Biochemist: The target is the conjugal transfer protein TraD from Pseudomonadota: MQNQEGTKQSWEEKRVQYIDGLKKPTEAQQLLAILYKKANRTEAENKKLAALIKAEKATERALNANAAITKMLNGAKEDERRARNHRLIQQGILFDLVGLDTRSRGEMLGALIAAVASAKANPEHWATWKAKGDALLAEKGNLTTSLD

The starting minibinder is: SDDFIIRQELETEQKVLDAADEVIDKAGEIIDMRRAGNHDLAREHRELMRLLRELQRLVRELQRLVQQLVDSRFRNQ

Structural biologist: All the structures and binding outcomes here are computed predictions, not measurements.

Biochemist: In the binder's first helix, Ile31 rests against the target's Met72. What does tryptophan in place of Ile31 do to affinity?

Structural biologist: It lowers predicted affinity. Tryptophan still meets that methionine, but binder Ile24 and Ala27 lose contact with target Asn64 and Ala68. The bulky ring may push this stretch of helix away.

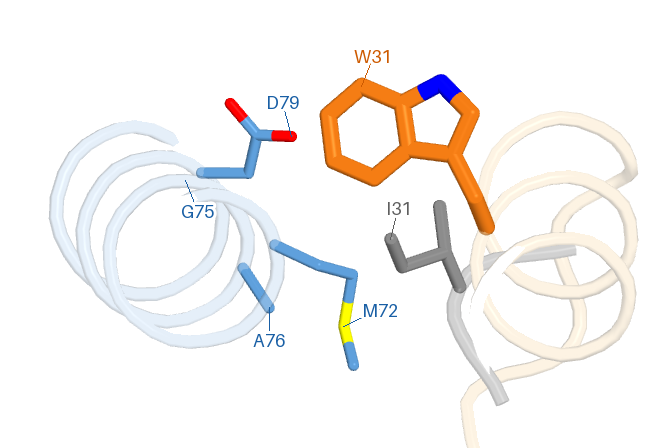
Tryptophan (orange) in place of binder Ile31 (gray), with target Met72, Gly75, Ala76 and Asp79 in blue. In every panel, a dashed line is a polar contact in that particular model; the discussion ignores those that don't recur across predictions.

Biochemist: Binder Leu10, in the same helix, only grazes target Lys54. How would you sum up glutamine in place of Leu10?

Structural biologist: Predicted binding is essentially unaltered. Glutamine touches the lysine just as lightly, so there is probably little to gain or lose.

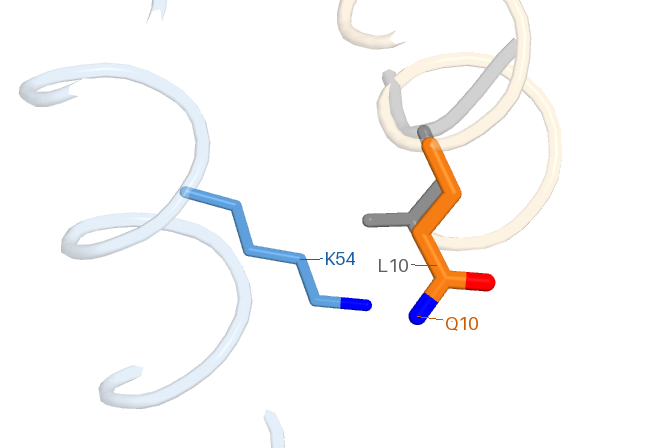
Glutamine in place of binder Leu10, with target Lys54.

Biochemist: Midway along that helix, Ala20 sits against target Arg61. Is glycine in place of Ala20 worth pursuing?

Structural biologist: No, it is predicted to bind far worse. Glycine only brushes target Ala65, and binder Ile24, Ala27 and Arg34 lose their contacts with target Asn64, Ala68 and Ala76. Removing the methyl group probably costs both close packing and helix stability.

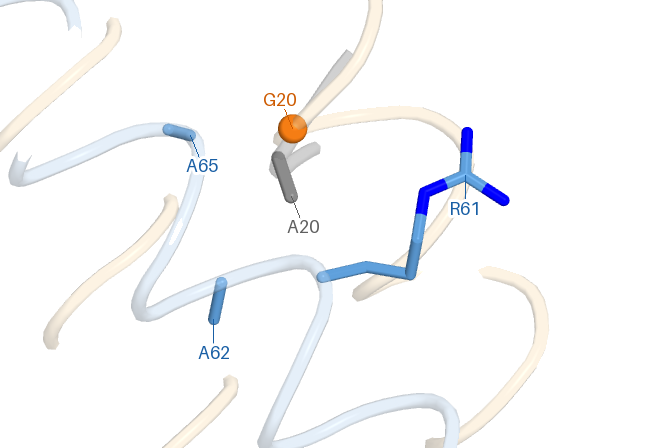
Glycine in place of binder Ala20, with target Arg61, Ala62 and Ala65.

Biochemist: In the binder's second helix, Val70 lies against target Glu27 and Ala28. With asparagine in place of Val70, would binding suffer?

Structural biologist: Yes, predicted binding suffers greatly. The variant cannot be placed reliably on the target, so its contacts are unknown. Asparagine is polar and a poor helix former, and either property could undermine a snug nonpolar contact.

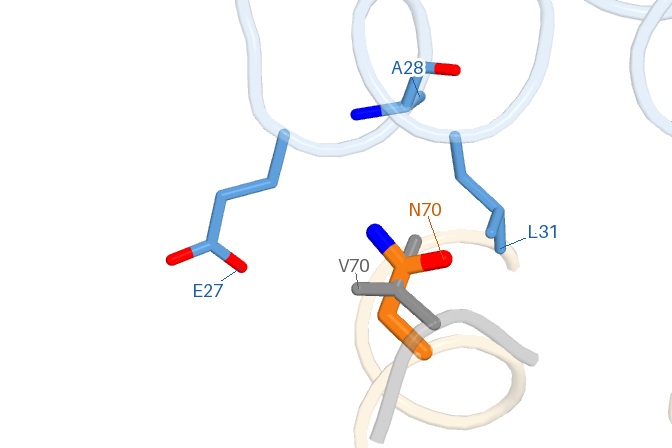
Asparagine in place of binder Val70, with target Glu27, Ala28 and Leu31.

Biochemist: Binder Leu48, also in the second helix, touches target Ile69 and Met72. How does isoleucine in place of Leu48 change binding?

Structural biologist: It leaves modelled binding about as it is. Isoleucine keeps only the methionine contact, which suggests that the other is dispensable.

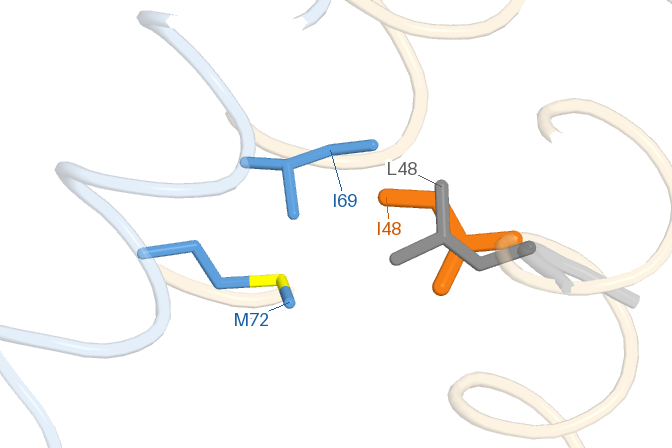
Isoleucine in place of binder Leu48, with target Ile69 and Met72.

Biochemist: Glu9, in the binder's first helix, leans on target Ala51. What is the effect of isoleucine in place of Glu9?

Structural biologist: Positive, in the prediction, and this variant becomes the best design so far. Isoleucine only skims target Ala51 and Ala55, but binder Leu10 now meets target Lys54, and binder Leu69 meets target Leu52. Contacts with target Asn64 and Ala68 drop away. Replacing a charge beside small nonpolar residues may let this end settle closer.

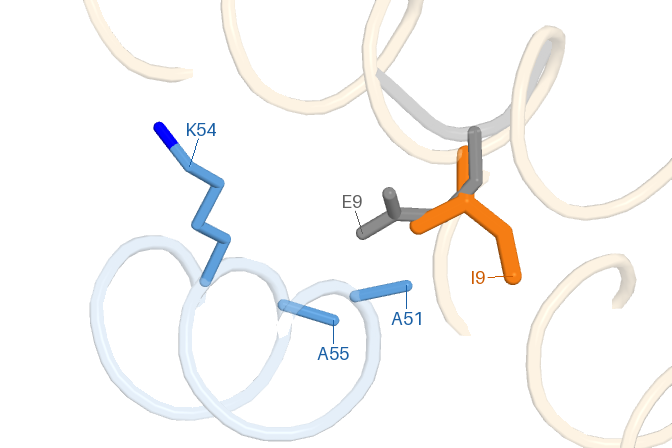
Isoleucine in place of binder Glu9, with target Ala51, Lys54 and Ala55.

Biochemist: With Ile9 carried forward, Phe74 in the binder's second helix has no consistent target contact. What does lysine in place of Phe74 do to affinity?

Structural biologist: Nothing meaningful; predicted affinity holds steady, and the edit is not kept. Lysine forms a salt bridge with target Glu27, and binder Ile6 reaches target Lys48. Water may compete well enough for these charges to cancel the benefit.

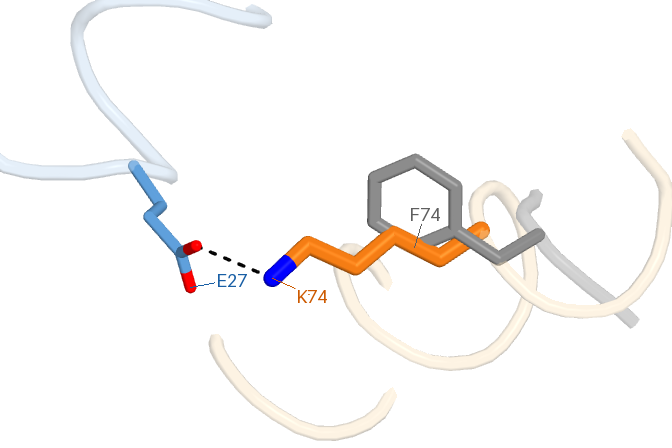
Lysine in place of binder Phe74, with target Glu27.

Biochemist: Leu17, in the binder's first helix, contacts target Ala58 and Arg61. What is the consequence of glutamine in place of Leu17?

Structural biologist: Much the same computed binding. Glutamine keeps the alanine contact but not the arginine one, while binder Ile6 picks up target Lys48. This position apparently need not be strictly hydrophobic.

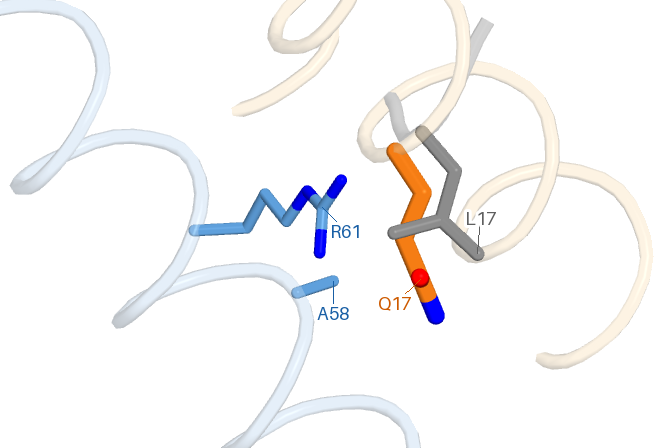
Glutamine in place of binder Leu17, with target Ala58 and Arg61.

Biochemist: Early in that helix, Ile6 nestles against target Lys47 and Ala51. Is phenylalanine in place of Ile6 worth pursuing?

Structural biologist: No, it is expected to bind worse. The ring keeps both contacts and adds target Ala50, and binder Arg34 gains a salt bridge to target Asp79. Those gains don't explain the decline, though the ring may fit less comfortably.

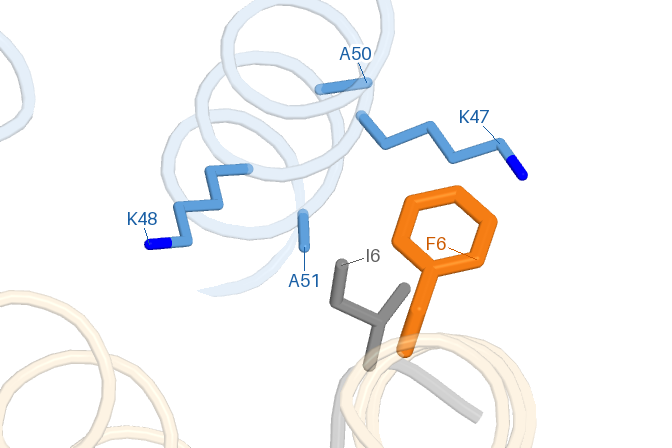
Phenylalanine in place of binder Ile6, with target Lys47, Lys48, Ala50 and Ala51.

Biochemist: Arg73, late in the binder's second helix, just brushes target Leu31 and Lys48. Would binding suffer with valine in place of Arg73?

Structural biologist: No, predicted binding actually improves, making this the best design so far. Valine sits firmly against both residues. Binder Asp2 and Ile6 also close onto target Lys48, and binder Ile31 reaches target Leu73, although binder Leu48 and Leu52 let go of target Ile69. A nonpolar side chain probably suits the target's Leu31 and avoids repelling its Lys48.

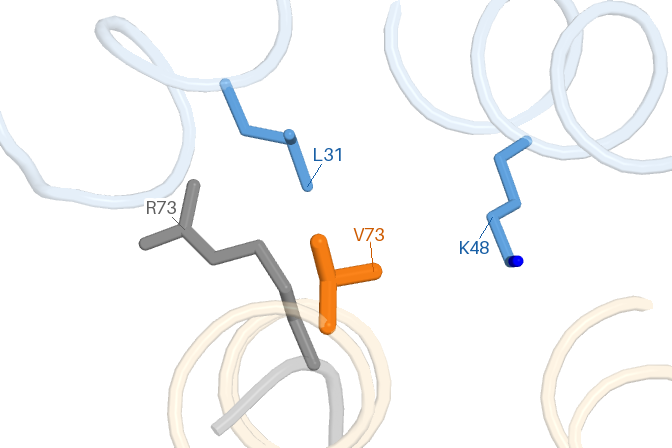
Valine in place of binder Arg73, with target Leu31 and Lys48.

Biochemist: The binder now carries Ile9 and Val73. Its Leu52, in the second helix, lightly touches target Asn66 and Ile69. How does alanine in place of Leu52 change binding?

Structural biologist: It leaves predicted binding roughly where it is. Alanine still grazes target Ile69, while the binder's first helix trades some contacts with target Ile69 and Leu73 for ones with Ala65, Ala68 and Met72. The larger side chain seems to contribute little.

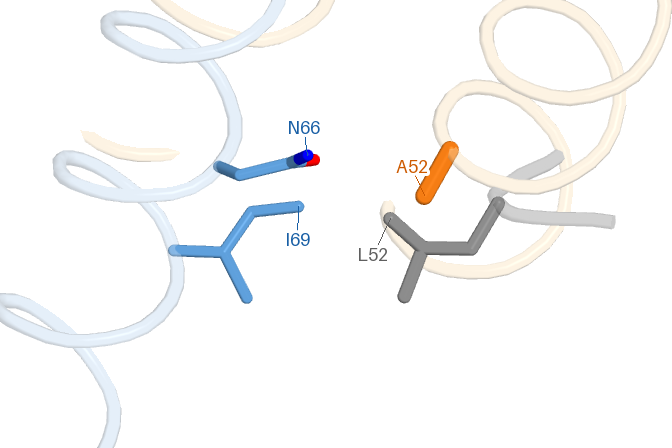
Alanine in place of binder Leu52, with target Asn66 and Ile69.

Biochemist: Gly28, in the binder's first helix, has only a glancing contact with target Met72. What is the effect of phenylalanine in place of Gly28?

Structural biologist: Neutral, as modelled. The ring finds no lasting partner, and binder Ile24 and Ile31 slip off target Ile69 and Leu73. The added bulk probably points away from the interface.

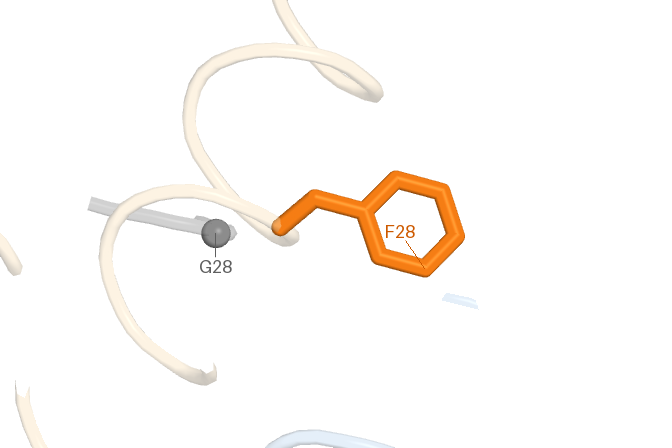
Phenylalanine in place of binder Gly28, with no target residue close enough to draw.

Biochemist: Next door, binder Ala27 touches target Ile69. What does serine in place of Ala27 do to affinity?

Structural biologist: Computed affinity hardly moves. Serine lies against target Ala68 instead, and nearby binder residues gain contacts with target Ala65, Met72 and Ala76 while losing ones with Ile69 and Leu73. Serine is probably small enough to be accommodated.

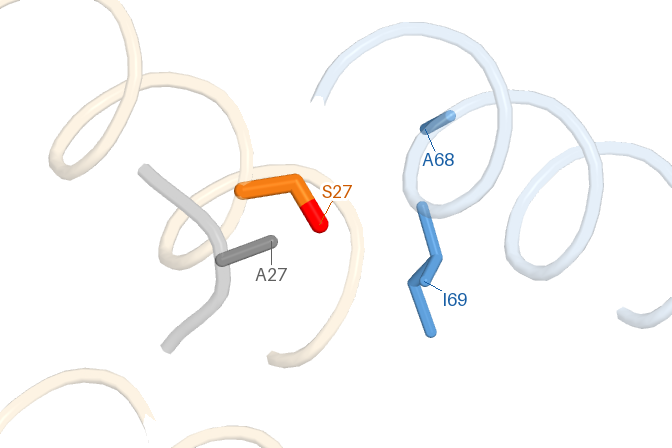
Serine in place of binder Ala27, with target Ala68 and Ile69.

Biochemist: With Val73 beside it, binder Phe74 now rests on target Glu27 and Leu31. How would you sum up lysine in place of Phe74 in this setting?

Structural biologist: Predicted binding is again about the same. Lysine pairs with target Glu27, but binder Arg75 loses its own salt bridge to that residue, and some distant packing shifts. One charge pair appears to substitute for another.

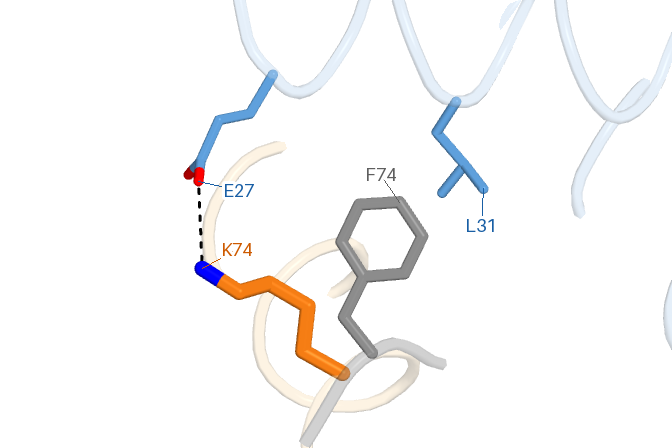
Lysine in place of binder Phe74, with target Glu27 and Leu31.

Biochemist: Binder Val73 itself sits against target Leu31 and Lys48. Is phenylalanine in place of Val73 worth pursuing?

Structural biologist: Not for binding, which is predicted to stay level, so valine remains. The ring contacts target Leu31 and Leu35, while binder Phe74 and Arg75 lose their target contacts. Either nonpolar residue seems to serve, with the ring's extra reach perhaps offset by its neighbours' losses.

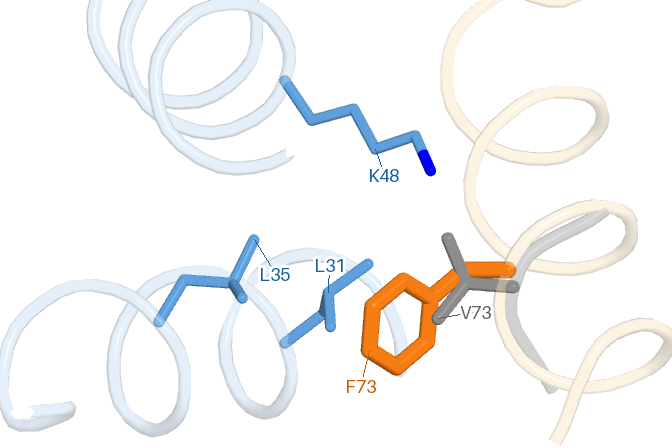
Phenylalanine in place of binder Val73, with target Leu31, Leu35 and Lys48.

Biochemist: Binder Leu17 still lies across target Ala58 and Arg61. Would binding suffer with phenylalanine in place of Leu17?

Structural biologist: No, it is expected to hold steady. The ring keeps both partners and adds target Lys57, and binder Glu13 reaches target Ala58. Since glutamine is tolerated too, this looks like a permissive edge position.

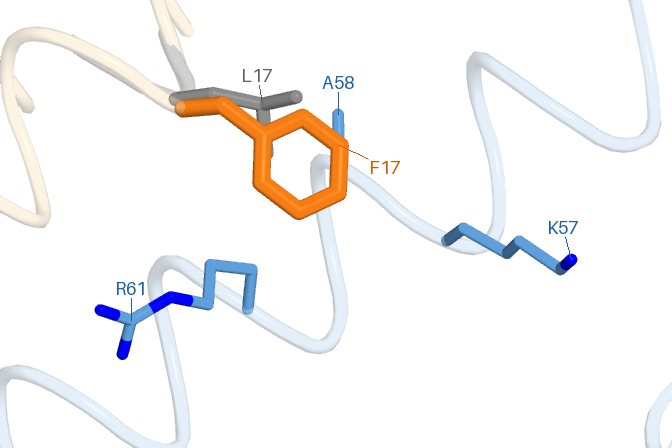
Phenylalanine in place of binder Leu17, with target Lys57, Ala58 and Arg61.

Biochemist: Leu69, in the binder's second helix, contacts target Lys48 and Leu52. How does methionine in place of Leu69 change binding?

Structural biologist: It leaves computed binding much as it is. Methionine keeps the same partners, as one might expect from its similar size and nonpolar character. Elsewhere, binder Arg35 forms a salt bridge with target Asp79, and binder Ile6 loses target Ala51.

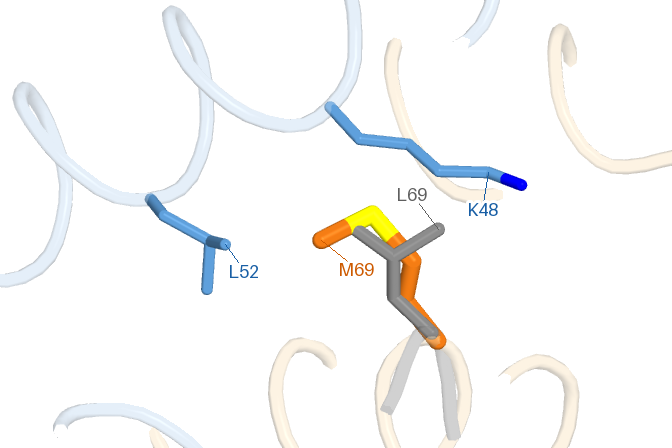
Methionine in place of binder Leu69, with target Lys48 and Leu52.

Biochemist: Glu13, in the binder's first helix, lies along target Lys54. What is the effect of glutamine in place of Glu13?

Structural biologist: Neutral, by prediction. Glutamine touches the same lysine, and binder Arg35 pairs with target Asp79. The contact at position 13 probably depends more on shape than on charge.

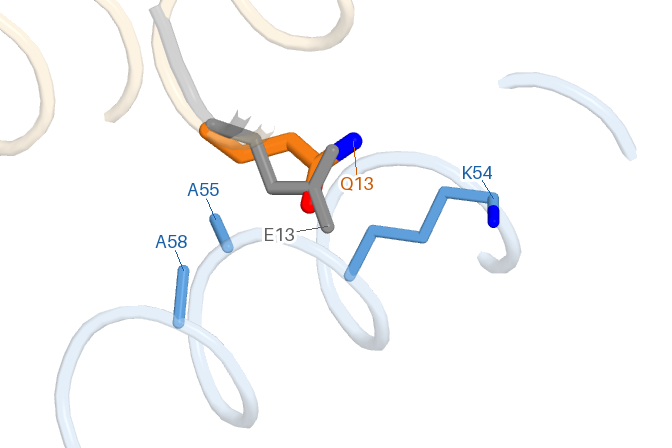
Glutamine in place of binder Glu13, with target Lys54, Ala55 and Ala58.

Biochemist: One turn along, binder Val16 meets target Ala58. What does tyrosine in place of Val16 do to affinity?

Structural biologist: It lowers predicted affinity sharply. Tyrosine lies against target Ala62 and Ala65, hydrogen bonding to the backbone of the former. Binder Asp21 loses its salt bridge to target Arg61, and binder Leu17 and Ile24 come off target Ala58 and Ala65. The ring is probably too large for the space between the helices and shifts the binder.

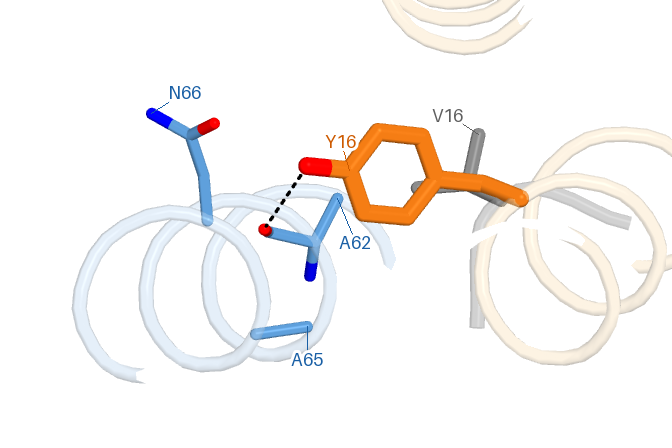
Tyrosine in place of binder Val16, with the old binder laid onto the new pose, beside target Ala62, Ala65 and Asn66.

Biochemist: Which design is best overall?

Structural biologist: The one with isoleucine in place of Glu9 and valine in place of Arg73. It is predicted to bind far better than the start, with a confidently modelled interface. Its sequence is: SDDFIIRQILETEQKVLDAADEVIDKAGEIIDMRRAGNHDLAREHRELMRLLRELQRLVRELQRLVQQLVDSVFRNQ

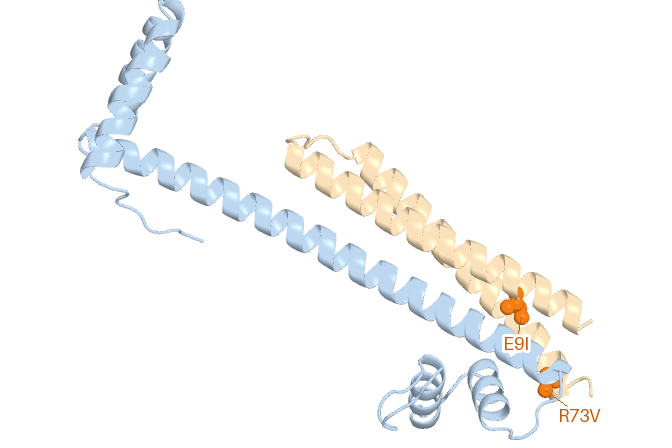
The whole final complex, with the target pale blue, the binder pale orange and the side chains that differ from the start as orange spheres.

Biochemist: So what does this target want from a binder?

Structural biologist: The predictions favor compact nonpolar side chains along the target's alanine-rich helical face, from Ala51 to Ala65. On the binder, that means isoleucine at positions 6 and 9, valine at 16 and alanine at 20. Near target Glu27, Ala28, Leu31 and Lys48, they favor valine at binder position 70 and a nonpolar residue at 73, with leucine or methionine at 69. Binder Asp2, Asp3 and Asp21 form modelled salt bridges with target Lys48, Lys47 and Arg61, though no variant tests them directly.

Binder positions 10, 13, 17, 27, 28, 48, 52 and 74 tolerate the edits tried, and an extra contact need not improve predicted binding. The predictions argue against large aromatic rings at binder positions 6, 16 and 31, glycine at 20, asparagine at 70, and the charged glutamate at 9 and arginine at 73.